Q: The target is a putative endonuclease from Cyclonatronum proteinivorum, and the binder is a 73-residue miniprotein.
Target sequence: MSSMKVSYVYIETNYDKSVFYTGVTSDIHKRHYQHQVGTYNGSSSKYHTKYLVWYDVFSPITEAIKFEKRLKRWRRS
Starting binder, the first reference: QRQFGHLLPELNGNEPYSEDLYIFIVKMLLDVLEEDSDKSELLDQAEEIIEERGEGSEKFRKYVEEEREKLNQ

This is the structural model for those sequences.
């Protein structure tokens, strides 16, 4: 029996909790590992956002993207 | 029965604890979440972190209590 595909919205932070990164992924374990080893992107690698502090599960991916956009918009306001 | 959204307490155990970070994250999520049931679950998770930590969470505890009161109005 196949299950419905899910997407994750997540927040990672650095060791001293001064910076955080928000993102969307279909594979939270792989993405978190990429944050830990510094291979995901320049911003997360530069600031060492290696500590997962929150996530939530969404289906379909468009709901995850909507939520992530709301988070990013909130942070800019 | 199911938890949606997972505020993660392991920052409390082995890394520097920052109640200001938790307050910031909870404030952001409460403003973005649409359903009161999701907000209530987030506050439940915050209370668990506060209880597990014990000391050093008085500001976070007060913030969560105030937000819970607002939610129940």
């Amino acid at each position: 029996m196949s299950s419905m595909k899910v997407s994750y919205v997540y927040i990672e932070t650095n060791y001293d909790k001064s910076v955080f990164y928000t993102g969307v992924t279909s594979d939270i374990h792989k993405r978190h590992y990429q944050h830990q080893v510094g291979t995901y992107n320049g911003s997360s690698s530069k600031y060492h956002t290696k500590y997962l502090v929150w996530y939530d599960v969404f289906s379909p991916i468009t709901e995850a993207i909507k939520f992530e956009k709301r988070l990013k918009r909130w942070r800019r306001s | 029965q199911r938890q949606f959204g997972h505020l993660l307490p392991e920052l409390n155990g082995n890394e520097p604890y920052s109640e200001d970070l938790y307050i910031f994250i909870v404030k952001m999520l409460l403003d973005v979440l649409e359903e009161d049931s999701d907000k209530s679950e987030l506050l439940d998770q915050a209370e668990e972190i506060i209880e597990e930590r014990g000391e050093g969470s008085e500001k976070f505890r007060k913030y969560v209590e105030e937000e819970r009161e607002k939610l129940n109005q």
Structures and outcomes alike are computed, not measured: each effect comes from comparing a structure prediction model's interface scores for mutant and reference. What does Val32 to His do, in the binder's first helix?

A: This mutant is strongly disfavored by the calculation, so the reference stays as it is. Val32 packs on the target's Phe67, Arg70, Leu71 and Trp74, and its backbone hydrogen-bonds to Arg70. With His32 the model no longer places the complex confidently, so no new contacts can be read. Probably a polar ring suits this largely greasy surface poorly.

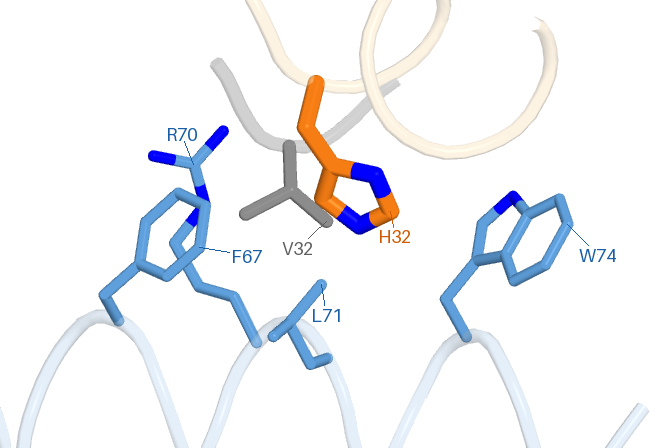
Val32 to His beside the target's Phe67, Arg70, Leu71 and Trp74, with the old side chain gray, the new one orange and target residues blue. Only one of the repeated predictions is pictured each time, with dashes for its possible hydrogen bonds; the text follows the consensus of the predictions, so the two can differ.

Q: His6 to Ile, in the binder's first strand?

A: The substitution is neutral by the score, and the reference keeps His6. Both side chains pack on the target's Tyr55, and the backbone pairing with Tyr55 survives. Ile25 of the binder also picks up the target's Ile11. Since the strand is held partly through its backbone, a change of side chain may matter little here.

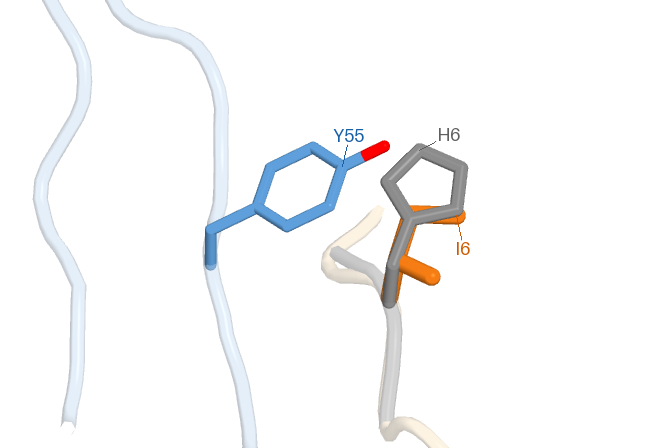
His6 to Ile, facing the target's Tyr55.

Q: Leu29 to Arg, in the first helix?

A: It is predicted to destabilize the complex severely, and is not kept. Leu29 packs on the target's Trp54 and Phe67. The arginine mutant has no reliably modelled pose, so its contacts are unknown. The likely problem is a positive charge where the target offers two aromatic side chains to a greasy one.

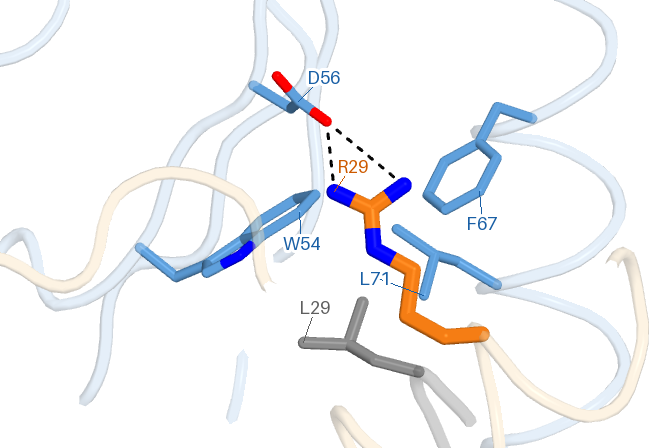
Leu29 to Arg, with the target's Trp54, Asp56, Phe67 and Leu71.

Q: Leu21 to Ile together with Phe24 to Tyr, both in the first helix?

A: The double mutant scores level with the reference, which stays unchanged. Leu21 packs on the target's Thr13 and Lys17; Ile21 keeps Lys17 but trades Thr13 for Phe20. Tyr24 packs on the target's Phe20 and Trp74, just as Phe24 does. Both substitutions preserve much of the original character, which may be why so little changes.

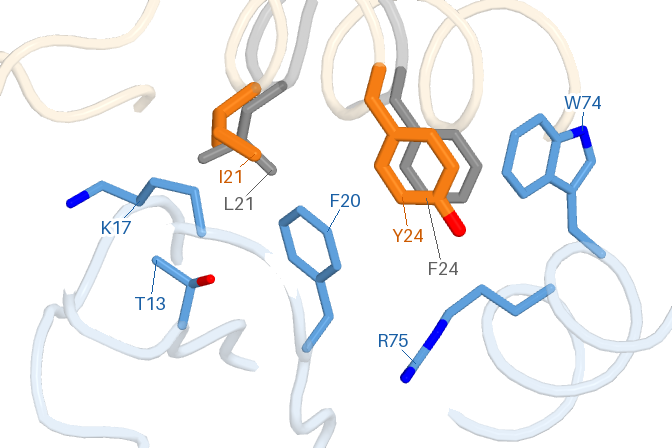
Leu21 to Ile and Phe24 to Tyr, near the target's Thr13, Lys17, Phe20, Trp74 and Arg75.

Q: His6 to Tyr with Leu7 to Val, neighbors in the first strand?

A: No real difference is predicted, and neither change is carried forward. The strand's contacts rearrange, though. His6 pairs with and packs on the target's Tyr55, while Tyr6 packs on Trp54 and its backbone hydrogen-bonds to Asp56. Leu7 packs on Trp54; Val7 packs on Tyr55, with a backbone hydrogen bond to Trp54. Binder Leu8 loses its backbone pairing with the target's Val53, so gains and losses may roughly cancel.

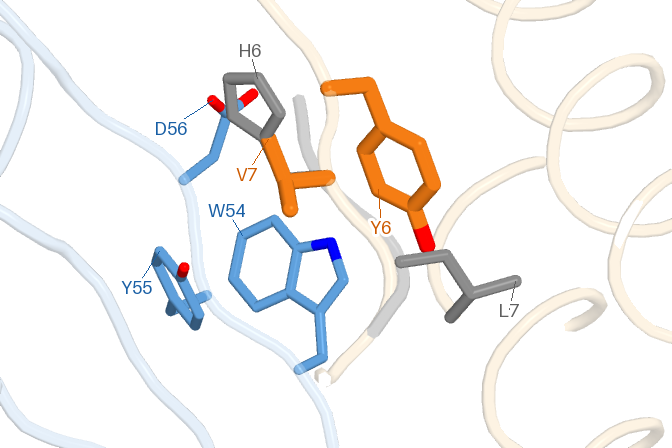
His6 to Tyr and Leu7 to Val, with the old binder laid onto the new pose, near the target's Trp54, Tyr55 and Asp56.

Q: Met28 to Asp, in the first helix?

A: This one is far inferior by the score, and Met28 stays. Methionine packs on the target's Phe20, Leu71, Trp74 and Arg75. Aspartate forms a salt bridge with Arg75 but gives up the rest. One ion pair apparently doesn't repay the loss of so much greasy contact.

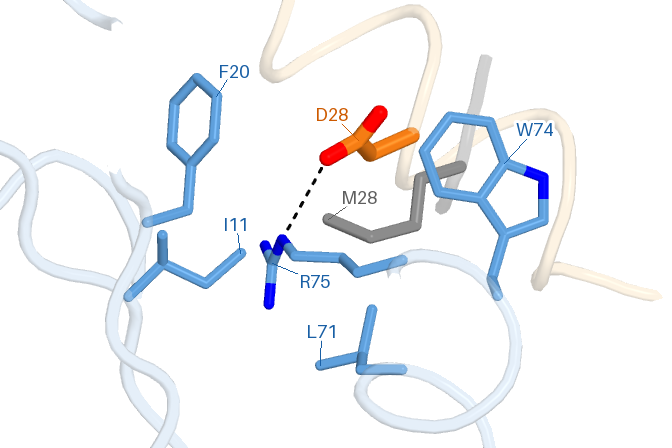
Met28 to Asp, among the target's Ile11, Phe20, Leu71, Trp74 and Arg75.

Q: Leu21 to Glu, on its own?

A: The mutant is expected to reduce affinity greatly, so Leu21 remains. Leucine packs on the target's Thr13 and Lys17. Glutamate might look like a partner for Lys17, yet the model finds no pose it trusts. A negative charge seems poorly tolerated here, though without a dependable pose the cause stays open.

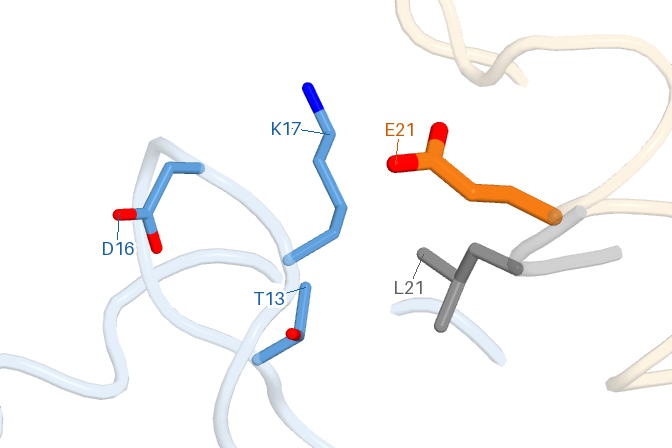
Leu21 to Glu, near the target's Thr13, Asp16 and Lys17.

Q: Leu11 to Gln, in the loop before the first helix?

A: The mutant comes out ahead in the prediction and becomes the new reference. Leu11 packs on the target's Tyr51, whereas Gln11 holds no lasting contact with the target. Elsewhere, binder Glu15 now forms a salt bridge with the target's Lys17. Perhaps a polar side chain is simply more at ease than leucine in a spot with so little to pack against.

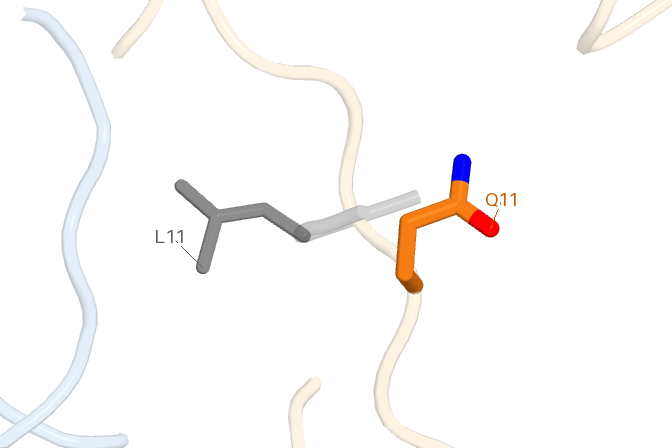
Leu11 to Gln, with the old binder laid onto the new pose and no target residue close enough to be drawn.

Q: With Gln11 in place, His6 to Gln?

A: It comes out behind in the prediction, and His6 is retained. Gln6 still pairs through its backbone with the target's Tyr55 and still packs on it. The listed contacts therefore don't explain the drop; losing histidine's aromatic ring against a tyrosine is one possibility.

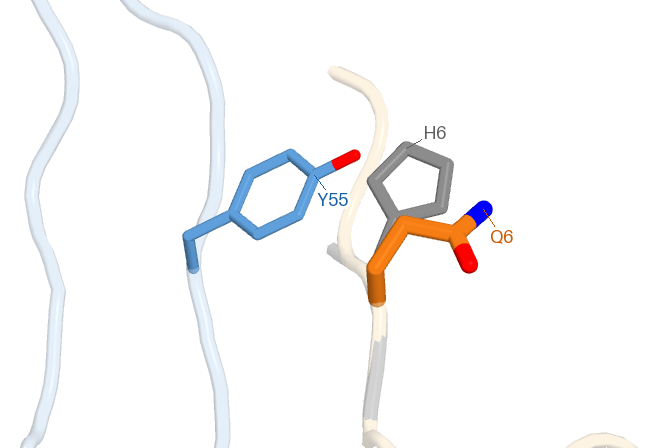
His6 to Gln, facing the target's Tyr55.

Q: And His6 to Ile again, now alongside Gln11?

A: Again the calculation sees no meaningful change, and the reference keeps His6. Ile6 repeats both the backbone pairing and the packing on the target's Tyr55. The result matches the earlier one, which suggests that a greasy side chain is an adequate stand-in for histidine here.

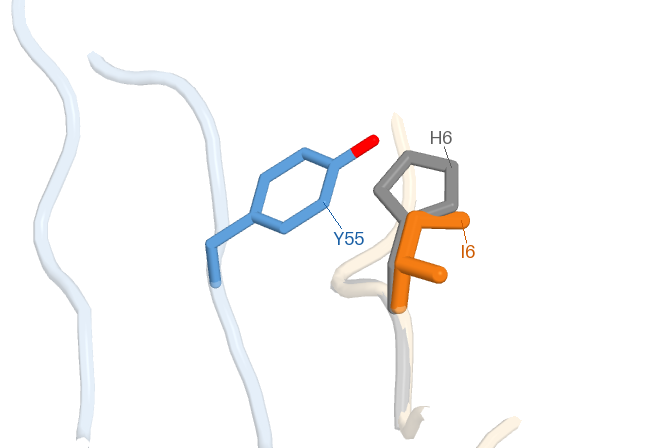
His6 to Ile in the Gln11 background, facing the target's Tyr55.

Q: Asn14 to Met, in the loop, with Val32 to Gln, in the first helix?

A: The pair is heavily disfavored by the calculation and is dropped. Gln32 keeps all of valine's contacts and adds a hydrogen bond to the target's Arg70. Met14 packs on the target's Tyr51 but loses Asn14's backbone hydrogen bond to Tyr15. Salt bridges from binder Arg2 to Asp56 and from Glu15 to Lys17 vanish too. Burying a polar amide at 32 may cost more than its new bond returns, but the two changes can't be separated.

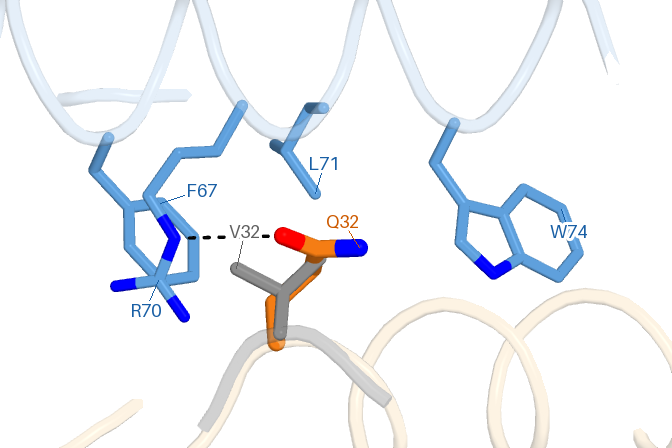
Val32 to Gln, among the target's Phe67, Arg70, Leu71 and Trp74.

Q: Phe4 to Trp, in the loop ahead of the first strand?

A: The predicted effect is negligible, and Phe4 stays. Either aromatic side chain only grazes the target's Asp56. With so little contact at stake, exchanging one large ring for another plausibly changes nothing.

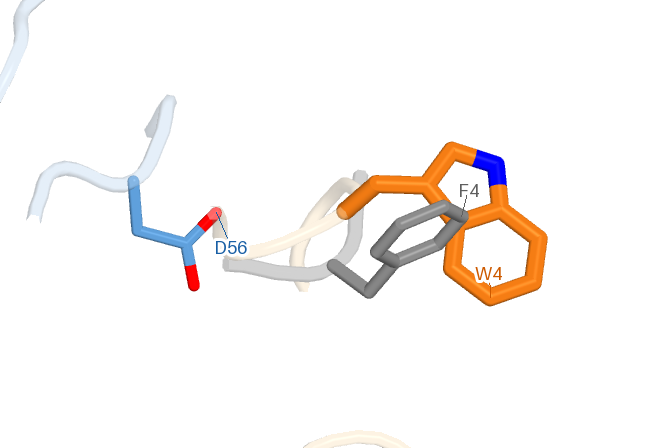
Phe4 to Trp, near the target's Asp56.

Q: Leu21 to Asn with Glu41 to Val, the second of these in helix 2?

A: The mutant is on a par with the reference, which is not replaced. Leu21 packs on the target's Lys17 and Phe20, while Asn21 makes only light contact with Thr13, Lys17 and Ser18. Residue 41 has no steady target contact in either form. Asparagine is polar but uncharged, so charge, more than polarity, may be what made glutamate so costly at 21.

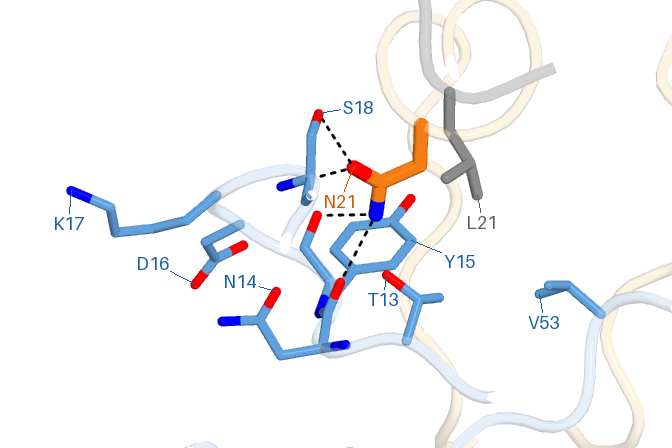
Leu21 to Asn, near the target's Thr13, Asn14, Tyr15, Asp16, Lys17, Ser18 and Val53.

Q: Glu15 to Leu, in the loop, with Asp31 to Trp, in the first helix?

A: This combination is predicted to destabilize the complex, so both original residues remain. Glu15 packs on the target's Tyr15 and Tyr51 and forms a salt bridge with Lys17; Leu15 packs on all three but can't form the salt bridge. Asp31 hydrogen-bonds to the target's Trp74, a bond Trp31 lacks, although it still packs there. Lost polar pairing may be to blame, with no way to say at which position.

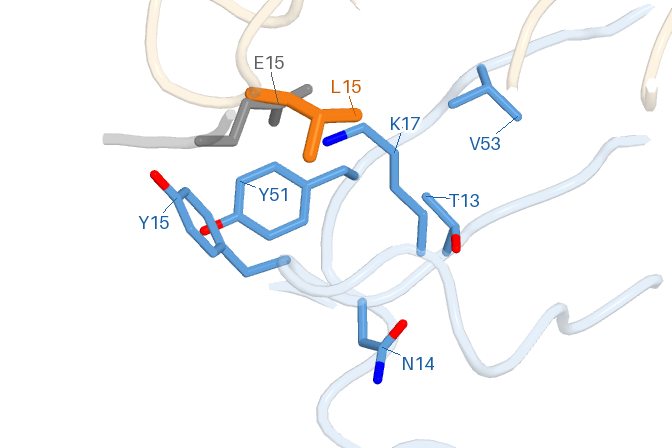
Glu15 to Leu, near the target's Thr13, Asn14, Tyr15, Lys17, Tyr51 and Val53.

Q: Asn12 to Asp, in the loop before the first helix?

A: The substitution is expected to enhance affinity, and Asp12 joins Gln11 in the reference. Both side chains touch the target's Tyr51 only lightly. Nearby, binder Glu15 now packs on Lys17, and Met28 regains Phe20. These shifts are modest, and the direct contacts don't account for the gain.

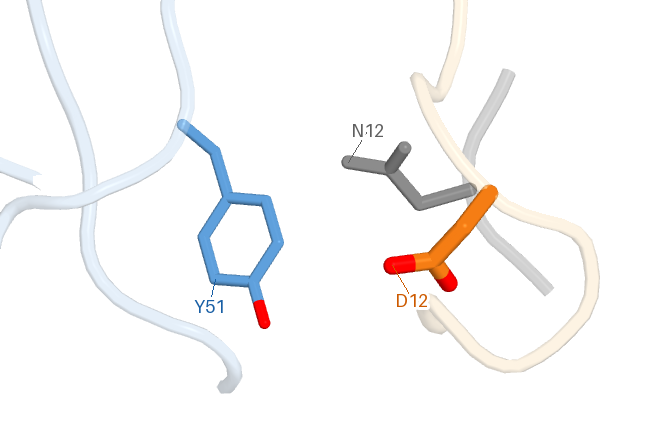
Asn12 to Asp, near the target's Tyr51.

Q: Phe24 to Thr, in the first helix, with Leu33 to Tyr, in the loop after it?

A: The double mutant is superior by the score, and both changes enter the reference. Thr24 keeps Phe24's packing on the target's Trp74 but loses Phe20. Tyr33 keeps Leu33's packing on Phe67 and adds hydrogen bonds to Trp54 and Asp56. Those bonds are a plausible source of the gain, though the two substitutions weren't separated. One blemish is that binder Asp38 now sits close to the target's Asp56, and like charges repel.

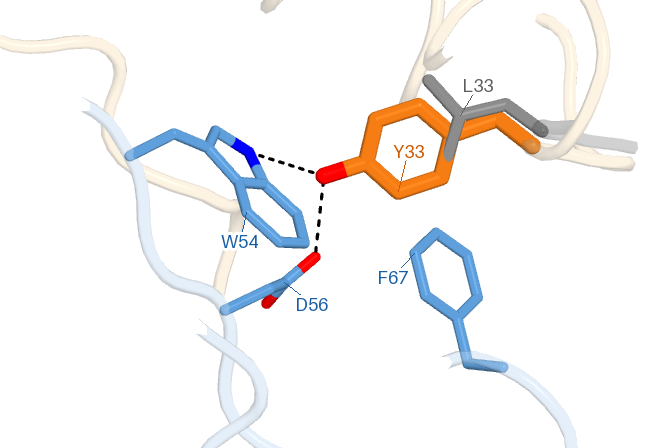
Leu33 to Tyr, near the target's Trp54, Asp56 and Phe67.

Q: Which design is best overall?

A: It is the one carrying Gln11, Asp12, Thr24 and Tyr33, and it is predicted to be far better than the start.
Final binder: QRQFGHLLPEQDGNEPYSEDLYITIVKMLLDVYEEDSDKSELLDQAEEIIEERGEGSEKFRKYVEEEREKLNQ

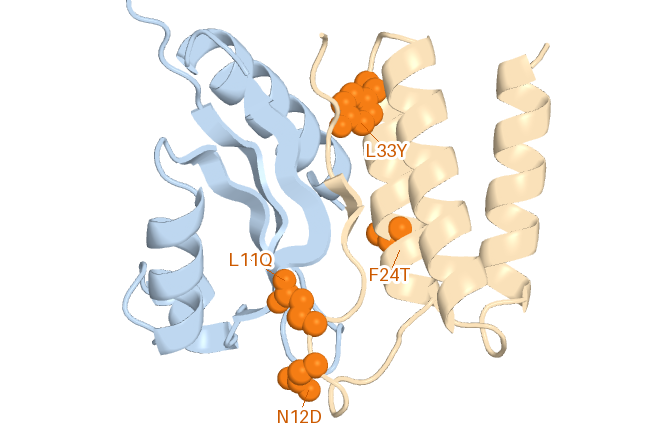
The whole final complex, target pale blue and binder pale orange, with the side chains that differ from the start as orange spheres.

Q: So what does this target want from a binder?

A: The predictions favor a greasy helix face set against the target's Phe20, Trp54, Phe67, Leu71 and Trp74. Leu29 and Met28 should stay apolar, since a charge at either is strongly disfavored. Val32 also looks best left greasy: histidine fails there alone, and glutamine fails alongside Met14. Position 21 accepts leucine and, in double mutants, isoleucine or asparagine, but not glutamate.

The strand contributes backbone pairing with the target's Val53 and Tyr55. At position 6, histidine or isoleucine serves, while glutamine is weaker in the prediction.

Around this core, polar groups help where they find partners. Glu15 pairs with the target's Lys17 and Asp31 with Trp74; replacing both together is unfavorable. Tyr33 can reach Trp54 and Asp56 while still packing on Phe67, though its benefit was seen only together with Thr24. In the loop, Gln11 and Asp12 are each favored, despite little direct contact. What to avoid, above all, is placing charge in the greasy helix face, even when it gains a salt bridge.